An arginine on a helix of competence protein ComF, from Clostridium, stood out at this binding site: both chains of an antibody Fv reached it with acidic side chains, while a tyrosine lay against it. All structures and binding changes described here were computed, not measured in an experiment.

Target sequence: MPPYKNYAEDQVEHVLKSVLKDYPNICTCQKCLDDMSALALNSIKPKYVVSEEGKIYTTALNEIDKQEEISITAQVIRAVEKVSANPKHHEYR

Starting Fv: VH: QVQLVQSGAEVKKPGSSVKVSCKASGGTERILLLSWVRQAPGQGLEWMGGINVPSGTANYAQKFQGRVTITADESTSTAYMELSSLRSEDTAVYYCARTTIILPLLDFWGQGTLVTVSS VL: DIVMTQSPDSLAVSLGERATINCKSSQSLFDSKFQVHAVAWYQQKPGQPPKLLIYWASILESGVPDRFSGSGSGTDFTLTISSLQAEDVAVYYCQQNYELPFTFGQGTKVEIK

Predicted starting complex, target first:
Amino acid sequence: MPPYKNYAEDQVEHVLKSVLKDYPNICTCQKCLDDMSALALNSIKPKYVVSEEGKIYTTALNEIDKQEEISITAQVIRAVEKVSANPKHHEYR
Amino acid sequence: QVQLVQSGAEVKKPGSSVKVSCKASGGTERILLLSWVRQAPGQGLEWMGGINVPSGTANYAQKFQGRVTITADESTSTAYMELSSLRSEDTAVYYCARTTIILPLLDFWGQGTLVTVSS
Amino acid sequence: DIVMTQSPDSLAVSLGERATINCKSSQSLFDSKFQVHAVAWYQQKPGQPPKLLIYWASILESGVPDRFSGSGSGTDFTLTISSLQAEDVAVYYCQQNYELPFTFGQGTKVEIK
């Protein structure tokens, strides 16, 4: 497996965990989590970085500017809002 | 797309009450939070209060506490704002707006309802 | 209540030129959990309801032209229209969504010079 990874997935996961922790009434079933993650990821630019036992991820994190972090947070929160307003988890049945 | 459609203009006498409706239609998204904002002629915007639609819990700006009642009927997708003891300075356009849950934003607004209070 | 103060009250700008509107809050609007500033900007054209343009100081709402931008931190915030168009004639409001009650600036009227 190549040692490169889309860092945006880690950023989305981090923000999503933080959001959902404080909003327990939001549905966290696997379908809703997948929909939130996909919707957020489709709205942010991928950031591929080279990974070597965590070292490169630490360096890449230091290079991410504050405005990019704000934009990612915005996209995750808007994804949570959108999925929560019309959940699709009934489609698994 | 969801639309917020408000009831029509009203003319009221001082001391009476007005009840403005706001109906959500035309979309698949539920309205979870809703705010009411008013605008007197030639003036700025003033948040009056809001409601958590599923729970029916309302919050009010202190200025309107005791005169405003905000309610919702989720079965009809309609919210209501009732303002009592009307005075001439209550003449304004009254807006409903969808409010997001996380770091609340008024991201979608109804067309407004003119309420005129005159003797 | 948090007071939001806009400047100027009115602004006349030639087509294609830059328009700049300032907004100052009576306290910091920084939300430490999300690391964002809880300020939004609205456009209101005559006879229409307000329309959300920018939120959290700098994020452009979907469908808003990219000539609109927002910046600022702490208590000082700016809305910029990089190249004014005829359809941008409106009143602009800043709003804090940091705490209840939500409050708005007094508005800035933008006109074609």
């Amino acid at each position: 497996m190549p040692p490169y990874k889309n860092y945006a997935e880690d950023q989305v996961e981090h923000v999503l965990k933080s959001v959902l922790k404080d909003y327990p009434n939001i549905c966290t079933c696997q379908k809703c989590l997948d929909d939130m993650s996909a919707l957020a990821l489709n709205s942010i630019k991928p950031k591929y970085v080279v990974s070597e036992e965590g070292k490169i991820y630490t360096t890449a994190l230091n290079e991410i500017d504050k405005q990019e972090e704000i934009s990612i947070t915005a996209q995750v929160i808007r994804a949570v809002e959108k999925v929560s307003a019309n959940p699709k988890h009934h489609e698994y049945r | 797309q969801v639309q917020l459609v408000q009831s029509g203009a009203e003319v009221k006498k001082p001391g009476s009450s007005v009840k403005v409706s706001c109906k959500a239609s035309g979309g698949t998204e539920r309205i979870l939070l809703l705010s009411w904002v008013r605008q007197a002629p030639g003036q700025g915007l003033e948040w009056m209060g809001g409601i958590n639609v599923p729970s029916g819990t309302a919050n009010y700006a202190q200025k309107f506490q005791g005169r405003v009642t905000i309610t919702a009927d989720e079965s009809t997708s309609t919210a209501y704002m009732e303002l009592s003891s009307l005075r001439s300075e209550d003449t304004a356009v009254y807006y409903c707006a969808r409010t997001t849950i996380i770091l609340p934003l008024l991201d979608f607004w109804g067309q407004g309802t003119l309420v005129t209070v005159s003797s | 209540d948090i007071v939001m103060t806009q400047s100027p009250d009115s602004l006349a700008v030639s087509l294609g030129e830059r328009a700049t509107i300032n907004c100052k809050s009576s306290q910091s609007l920084f939300d430490s959990k999300f690391q964002v500033h809880a300020v939004a900007w609205y456009q209101q054209k005559p006879g229409q309801p307000p329309k959300l343009l920018i939120y959290w100081a700098s994020i452009l709402e979907s469908g808003v032209p990219d000539r609109f931008s927002g910046s600022g931190s702490g208590t000082d915030f700016t809305l910029t229209i990089s190249s004014l168009q005829a359809e941008d004639v409106a009143v602009y409001y800043c709003q804090q969504n940091y705490e209840l009650p939500f409050t708005f600036g007094q508005g800035t009227k933008v006109e074609i010079k």

Numbering runs sequentially along each chain rather than following an antibody scheme. Binder residues are marked VH or VL, and target residues, such as that arginine, R78, have no prefix. Each trial was compared with the working design, the best found up to that point.

## Trial 1: VH L32K, VL Y55S

VH L32 in CDR-H1 grazed S84, and the framework residue VL Y55 rested on A74 and R78. Mutating both was predicted to be neutral, and the working design stayed unchanged. The lysine hydrogen-bonded to the S84 backbone, while the serine scarcely reached R78. R78 traded its salt bridge with VH D107 for a hydrogen bond to the VL L60 backbone, and VH I101 stopped packing against E81. Gains and losses may have cancelled.

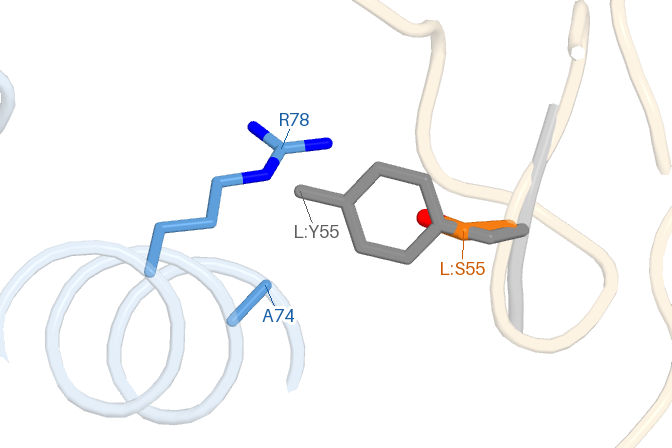
VL Y55S beside A74 and R78, with the old side chain gray, the new one orange and target residues blue. Each close-up shows one of several predicted models, with close polar atoms joined by dashes; the text goes by what most predictions agree on, which may be fewer bonds.

## Trial 2: VH I101L, VH I102Y, VL F34N

In CDR-H3, VH I101 touched Y23 and E81, and VH I102 touched Y23, I77 and V80; both backbones hydrogen-bonded to E81. VL F34 in CDR-L1 covered V19, T73 and I77. The variant ranked far lower and could not be placed reliably. Adding bulk and polarity against this largely hydrophobic surface probably spoiled the fit.

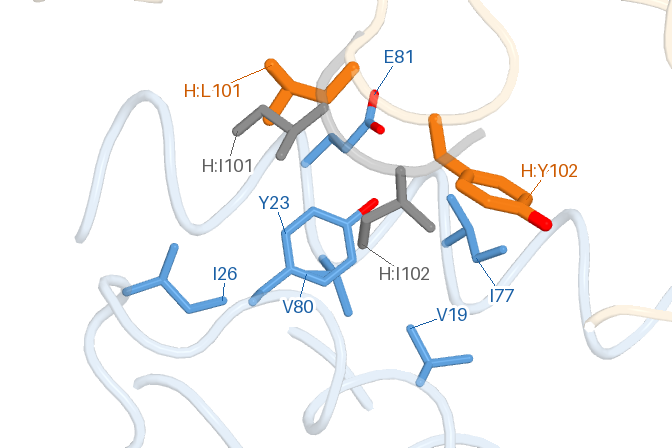
VH I102Y and VH I101L near Y23, I77, V80 and E81.

## Trial 3: VH I101L, VH L105M, VH D107N

VH I101 lay against Y23 and E81, while farther along CDR-H3, VH L105 brushed R78 and VH D107 formed a salt bridge with it. Together, the mutations were predicted to be very harmful. No dependable complex emerged, but lost charge or altered side-chain branching could have contributed.

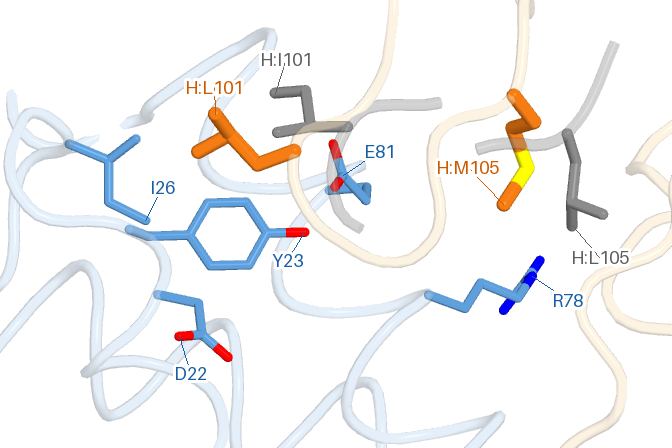
VH I101L and VH L105M with Y23, R78 and E81.

## Trial 4: VH R30N, VH I102M, VL E61I

VH R30 and A85 shared a backbone hydrogen bond, VH I102 sat on Y23, I77 and V80, and VL E61 in CDR-L2 paired with R78. This combination was expected to reduce affinity sharply, and its geometry was uncertain. Isoleucine cannot form a salt bridge, and flexible methionine may have packed less snugly.

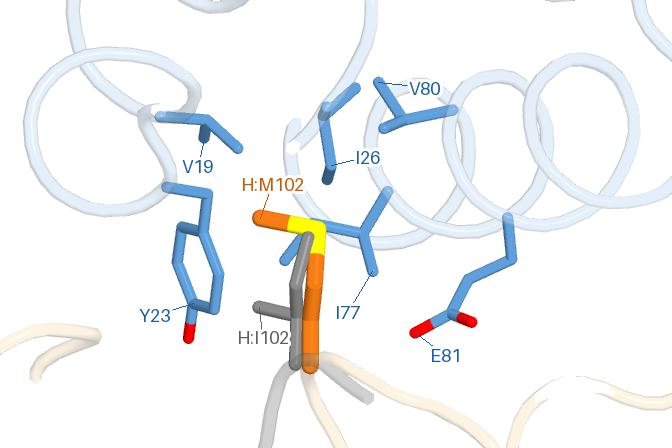
VH I102M among Y23, I77, V80 and E81.

## Trial 5: VH E29F, VH I102Y

Aromatic rings replaced VH E29, which leaned on A85, and VH I102, which met Y23, I77 and V80. The pair ranked much lower, with no trustworthy placement. Tyrosine may have crowded the space that isoleucine filled, although its effect was not isolated.

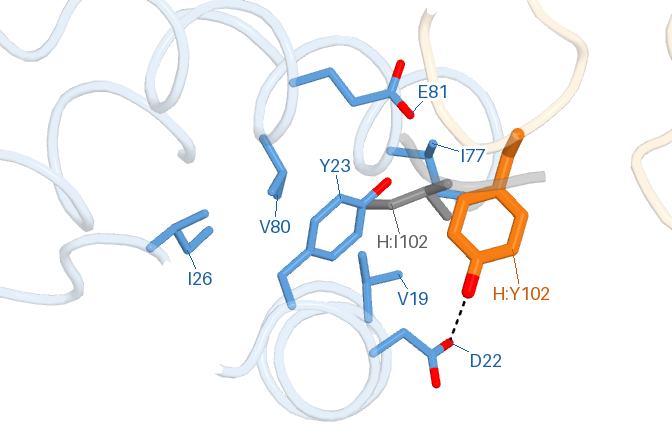
VH I102Y with V19, Y23, I77 and V80.

## Trial 6: VH L32F, VL F34S

VH L32 only skimmed S84, whereas VL F34 lay across V19, T73 and I77. These mutations were predicted to be strongly deleterious. The new contacts were unresolved, but serine was probably too small and polar to stand in for the ring.

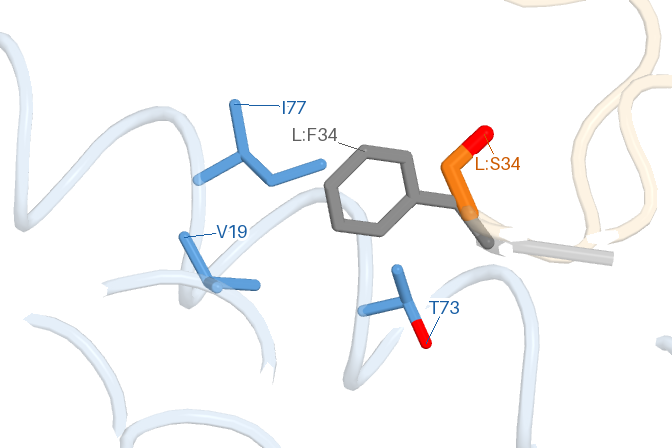
VL F34S facing V19, T73 and I77.

## Trial 7: VH R30W, VL F34H, VL W56L

VH R30 held A85 through its backbone. VL F34 contacted V19, T73 and I77, and VL W56 in CDR-L2 covered T73, A74 and I77. The variant ranked lower, and its position on the target was unclear. Polar histidine and smaller leucine may have covered the surface around I77 less well.

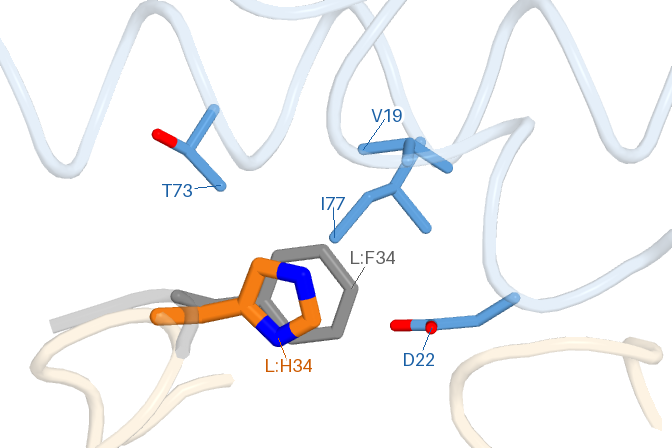
VL F34H near V19, D22, T73 and I77.

## Trial 8: VL Y55E, VL W56E

Glutamates replaced VL Y55, against A74 and R78, and VL W56, against T73, A74 and I77. Affinity was expected to be greatly reduced, and no convincing complex was found. Any attraction to R78 was probably outweighed by lost aromatic packing and the cost of burying charge.

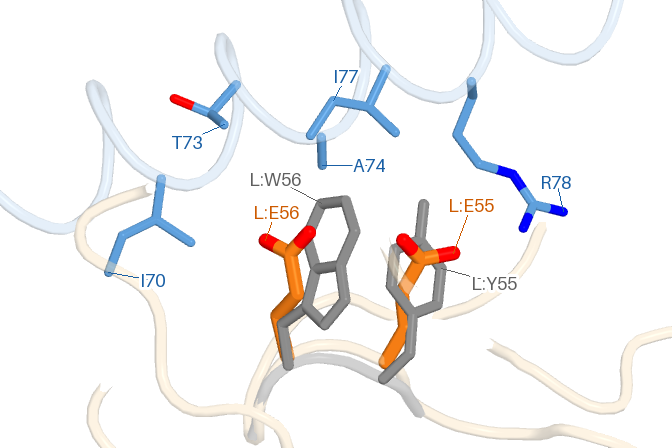
VL W56E and VL Y55E laid onto the earlier design's pose, beside T73, A74, I77 and R78.

## Trial 9: VH T28K, VH I101P, VL D31R

VH T28 hydrogen-bonded to N86, VH I101 met Y23 and E81, and VL D31 had no lasting contact. The set was predicted to be harmful and left the binding mode in doubt. Proline has no backbone NH, so it may have removed the hydrogen bond from VH I101 to E81.

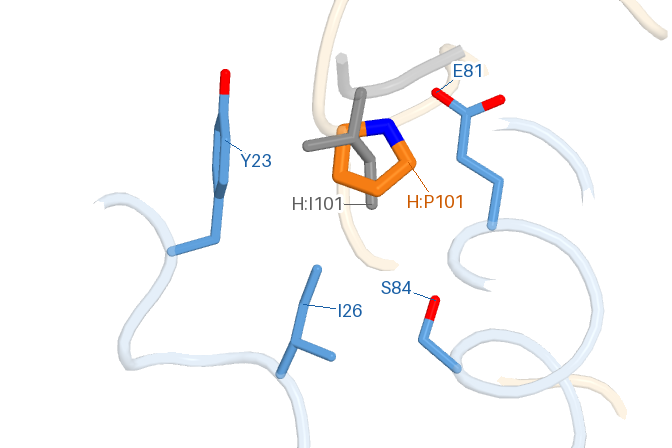
VH I101P with Y23, I26, E81 and S84.

## Trial 10: VH L105Y, VH D107S, VL K33Y

VH L105 lightly touched R78, the salt-bridge partner of VH D107. VL K33 paired with D22 and hydrogen-bonded to the S18 backbone. The variant ranked far lower. Its structure was uncertain, but removing charged partners for both R78 and D22 was a plausible cause.

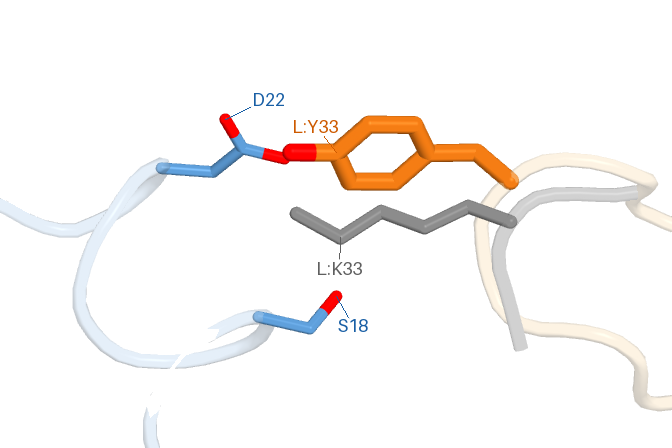
VL K33Y overlaid on the earlier design's pose, near S18 and D22.

## Trial 11: VH L32M, VL K33L

VH L32 just reached S84, while VL K33 engaged S18 and D22. Replacing them was predicted to be highly deleterious, and no clear arrangement resulted. Leucine offers neither the charge nor the hydrogen bonding of a lysine side chain, which may explain the loss.

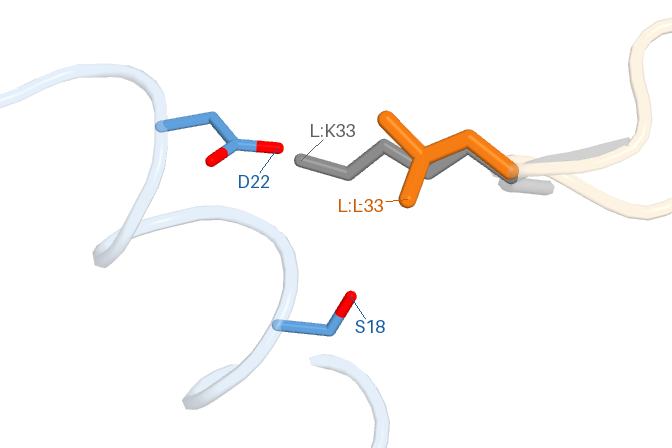
VL K33L placed on the earlier design's pose, with S18 and D22.

## Trial 12: VH I102T, VL F34G

VH I102 and VL F34 converged on I77, the former also meeting Y23 and V80, the latter V19 and T73. Shrinking both was expected to reduce affinity severely. The complex could not be modelled with confidence, but much hydrophobic packing was probably lost.

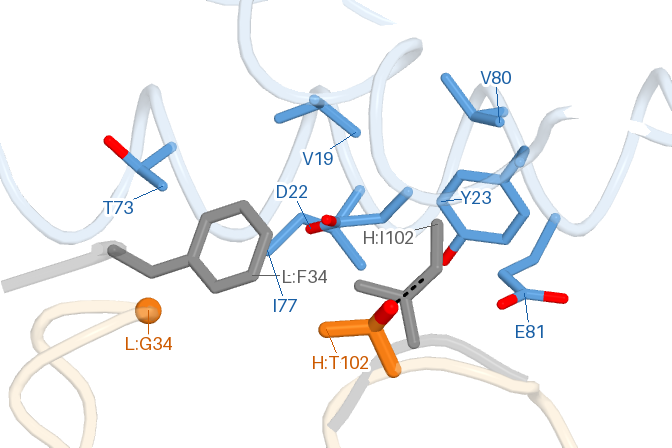
VH I102T and VL F34G around V19, Y23, T73, I77 and V80.

## Trial 13: VH L34A, VH P54E, VH I101P

Neither VH L34 in CDR-H1 nor VH P54 in CDR-H2 touched the target consistently, whereas VH I101 engaged Y23 and E81. This variant ranked much lower and lacked a reliable pose. Proline may again have disturbed CDR-H3, and the other mutations could have unsettled their own loops.

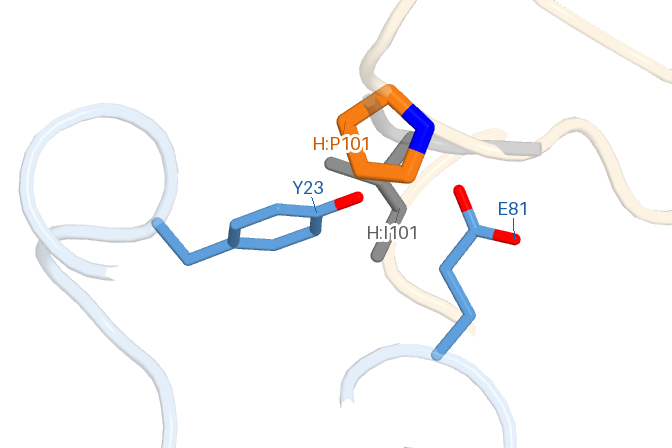
VH I101P beside Y23 and E81.

## Trial 14: VH L33Q, VL A38V

VH L33 in CDR-H1 and VL A38 in CDR-L1 had no persistent target contacts. The mutations were predicted to be helpful, and both entered the working design. Neither new side chain engaged the target, but VH E29 gained a salt bridge with K82, while VH R98 came near the like-charged R78. A small loop adjustment may have made the new bridge worth that repulsion.

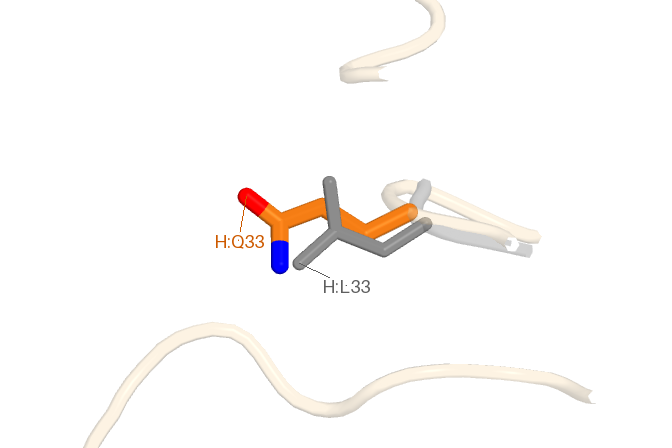
VH L33Q, with no target residue close enough to draw.

## Trial 15: VH P104K, VL D31L, VL V39L

VH P104 in CDR-H3, like VL D31 and VL V39 in CDR-L1, made no regular contact with ComF. This set was expected to enhance affinity greatly and was carried forward. The lysine merely grazed E81, and the leucines stayed off the target. However, VH T100 gained a hydrogen bond to E81, VH I102 packed against E81, and VH L103 settled on I77. VH R98 no longer sat near R78, while VH I101 lost its Y23 packing and its hydrogen bond to E81. Removing proline may have let CDR-H3 reseat, though no mutation was tested alone.

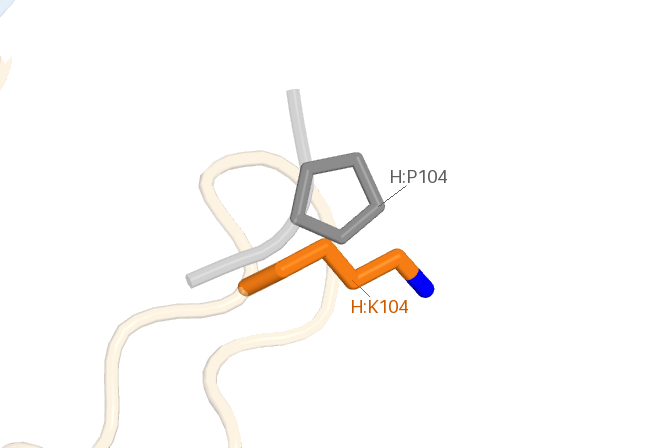
VH P104K, with no target residue near enough to be shown.

## Trial 16: VH L32N, VL V36L, VL E61Y

VH L32 skimmed S84 and A85, VL V36 rested on I70, and VL E61 paired with R78. The mutations were predicted to be very harmful and were not kept. Asparagine retained the light contacts, but the I70 packing and the salt bridge disappeared. VH L103 and VH L105 also left R78, and VH T100 lost its hydrogen bond to E81. New VH R30 packing on A85 and a restored VH I101 backbone bond to E81 apparently could not compensate.

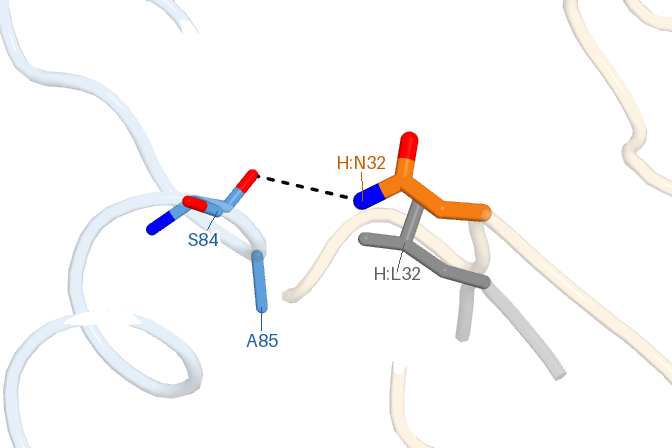
VH L32N next to S84 and A85.

## Trial 17: VH T100I, VH L103G, VH K104L

VH T100 and the VH L103 backbone hydrogen-bonded to E81, which VH K104 brushed; VH L103 also lay on I77 and R78. The variant ranked far lower, with no credible placement. Losing threonine's hydroxyl and trading leucine for flexible glycine probably loosened the loop's hold.

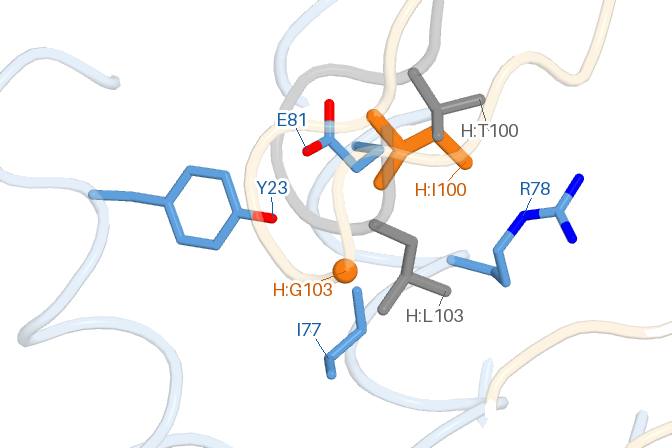
VH T100I and VH L103G with Y23, I77, R78 and E81.

## What the predictions favored

The best design came from trial 15 and ranked far higher than the start. It carried VH L33Q, VH P104K, VL D31L, VL A38V and VL V39L.

Final Fv: VH: QVQLVQSGAEVKKPGSSVKVSCKASGGTERILQLSWVRQAPGQGLEWMGGINVPSGTANYAQKFQGRVTITADESTSTAYMELSSLRSEDTAVYYCARTTIILKLLDFWGQGTLVTVSS VL: DIVMTQSPDSLAVSLGERATINCKSSQSLFLSKFQVHVLAWYQQKPGQPPKLLIYWASILESGVPDRFSGSGSGTDFTLTISSLQAEDVAVYYCQQNYELPFTFGQGTKVEIK

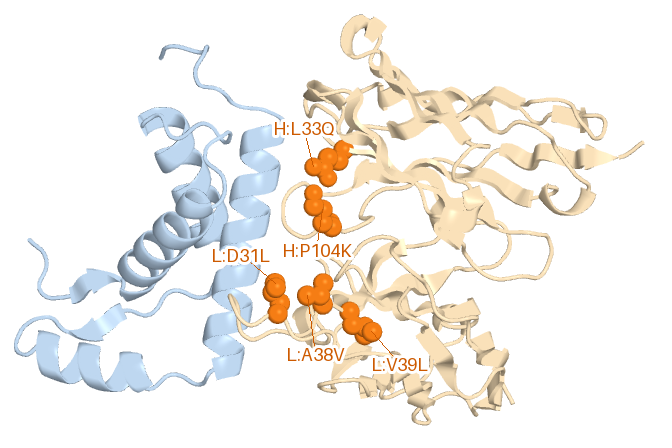
The final complex, with the target pale blue, the binder pale orange and side chains that differ from the start as orange spheres.

The predictions favored hydrophobic cover around I77, supplied by branched aliphatic side chains at VH I102 and VH L103 and aromatic rings at VL F34 and VL W56. Around this core they favored complementary charges: acidic VH D107 and VL E61 for R78, acidic VH E29 for K82, and basic VL K33 for D22. E81 was best served by the VH T100 hydroxyl and the CDR-H3 backbone.

Because mutations came in groups, lessons about single positions remain inferences. The predictions disfavored combinations that shrank, enlarged or added polarity to the hydrophobic core, neutralized the salt-bridging residues, or put proline at VH I101. They favored keeping those anchors and varying nearby loop positions that had no steady hold on the target.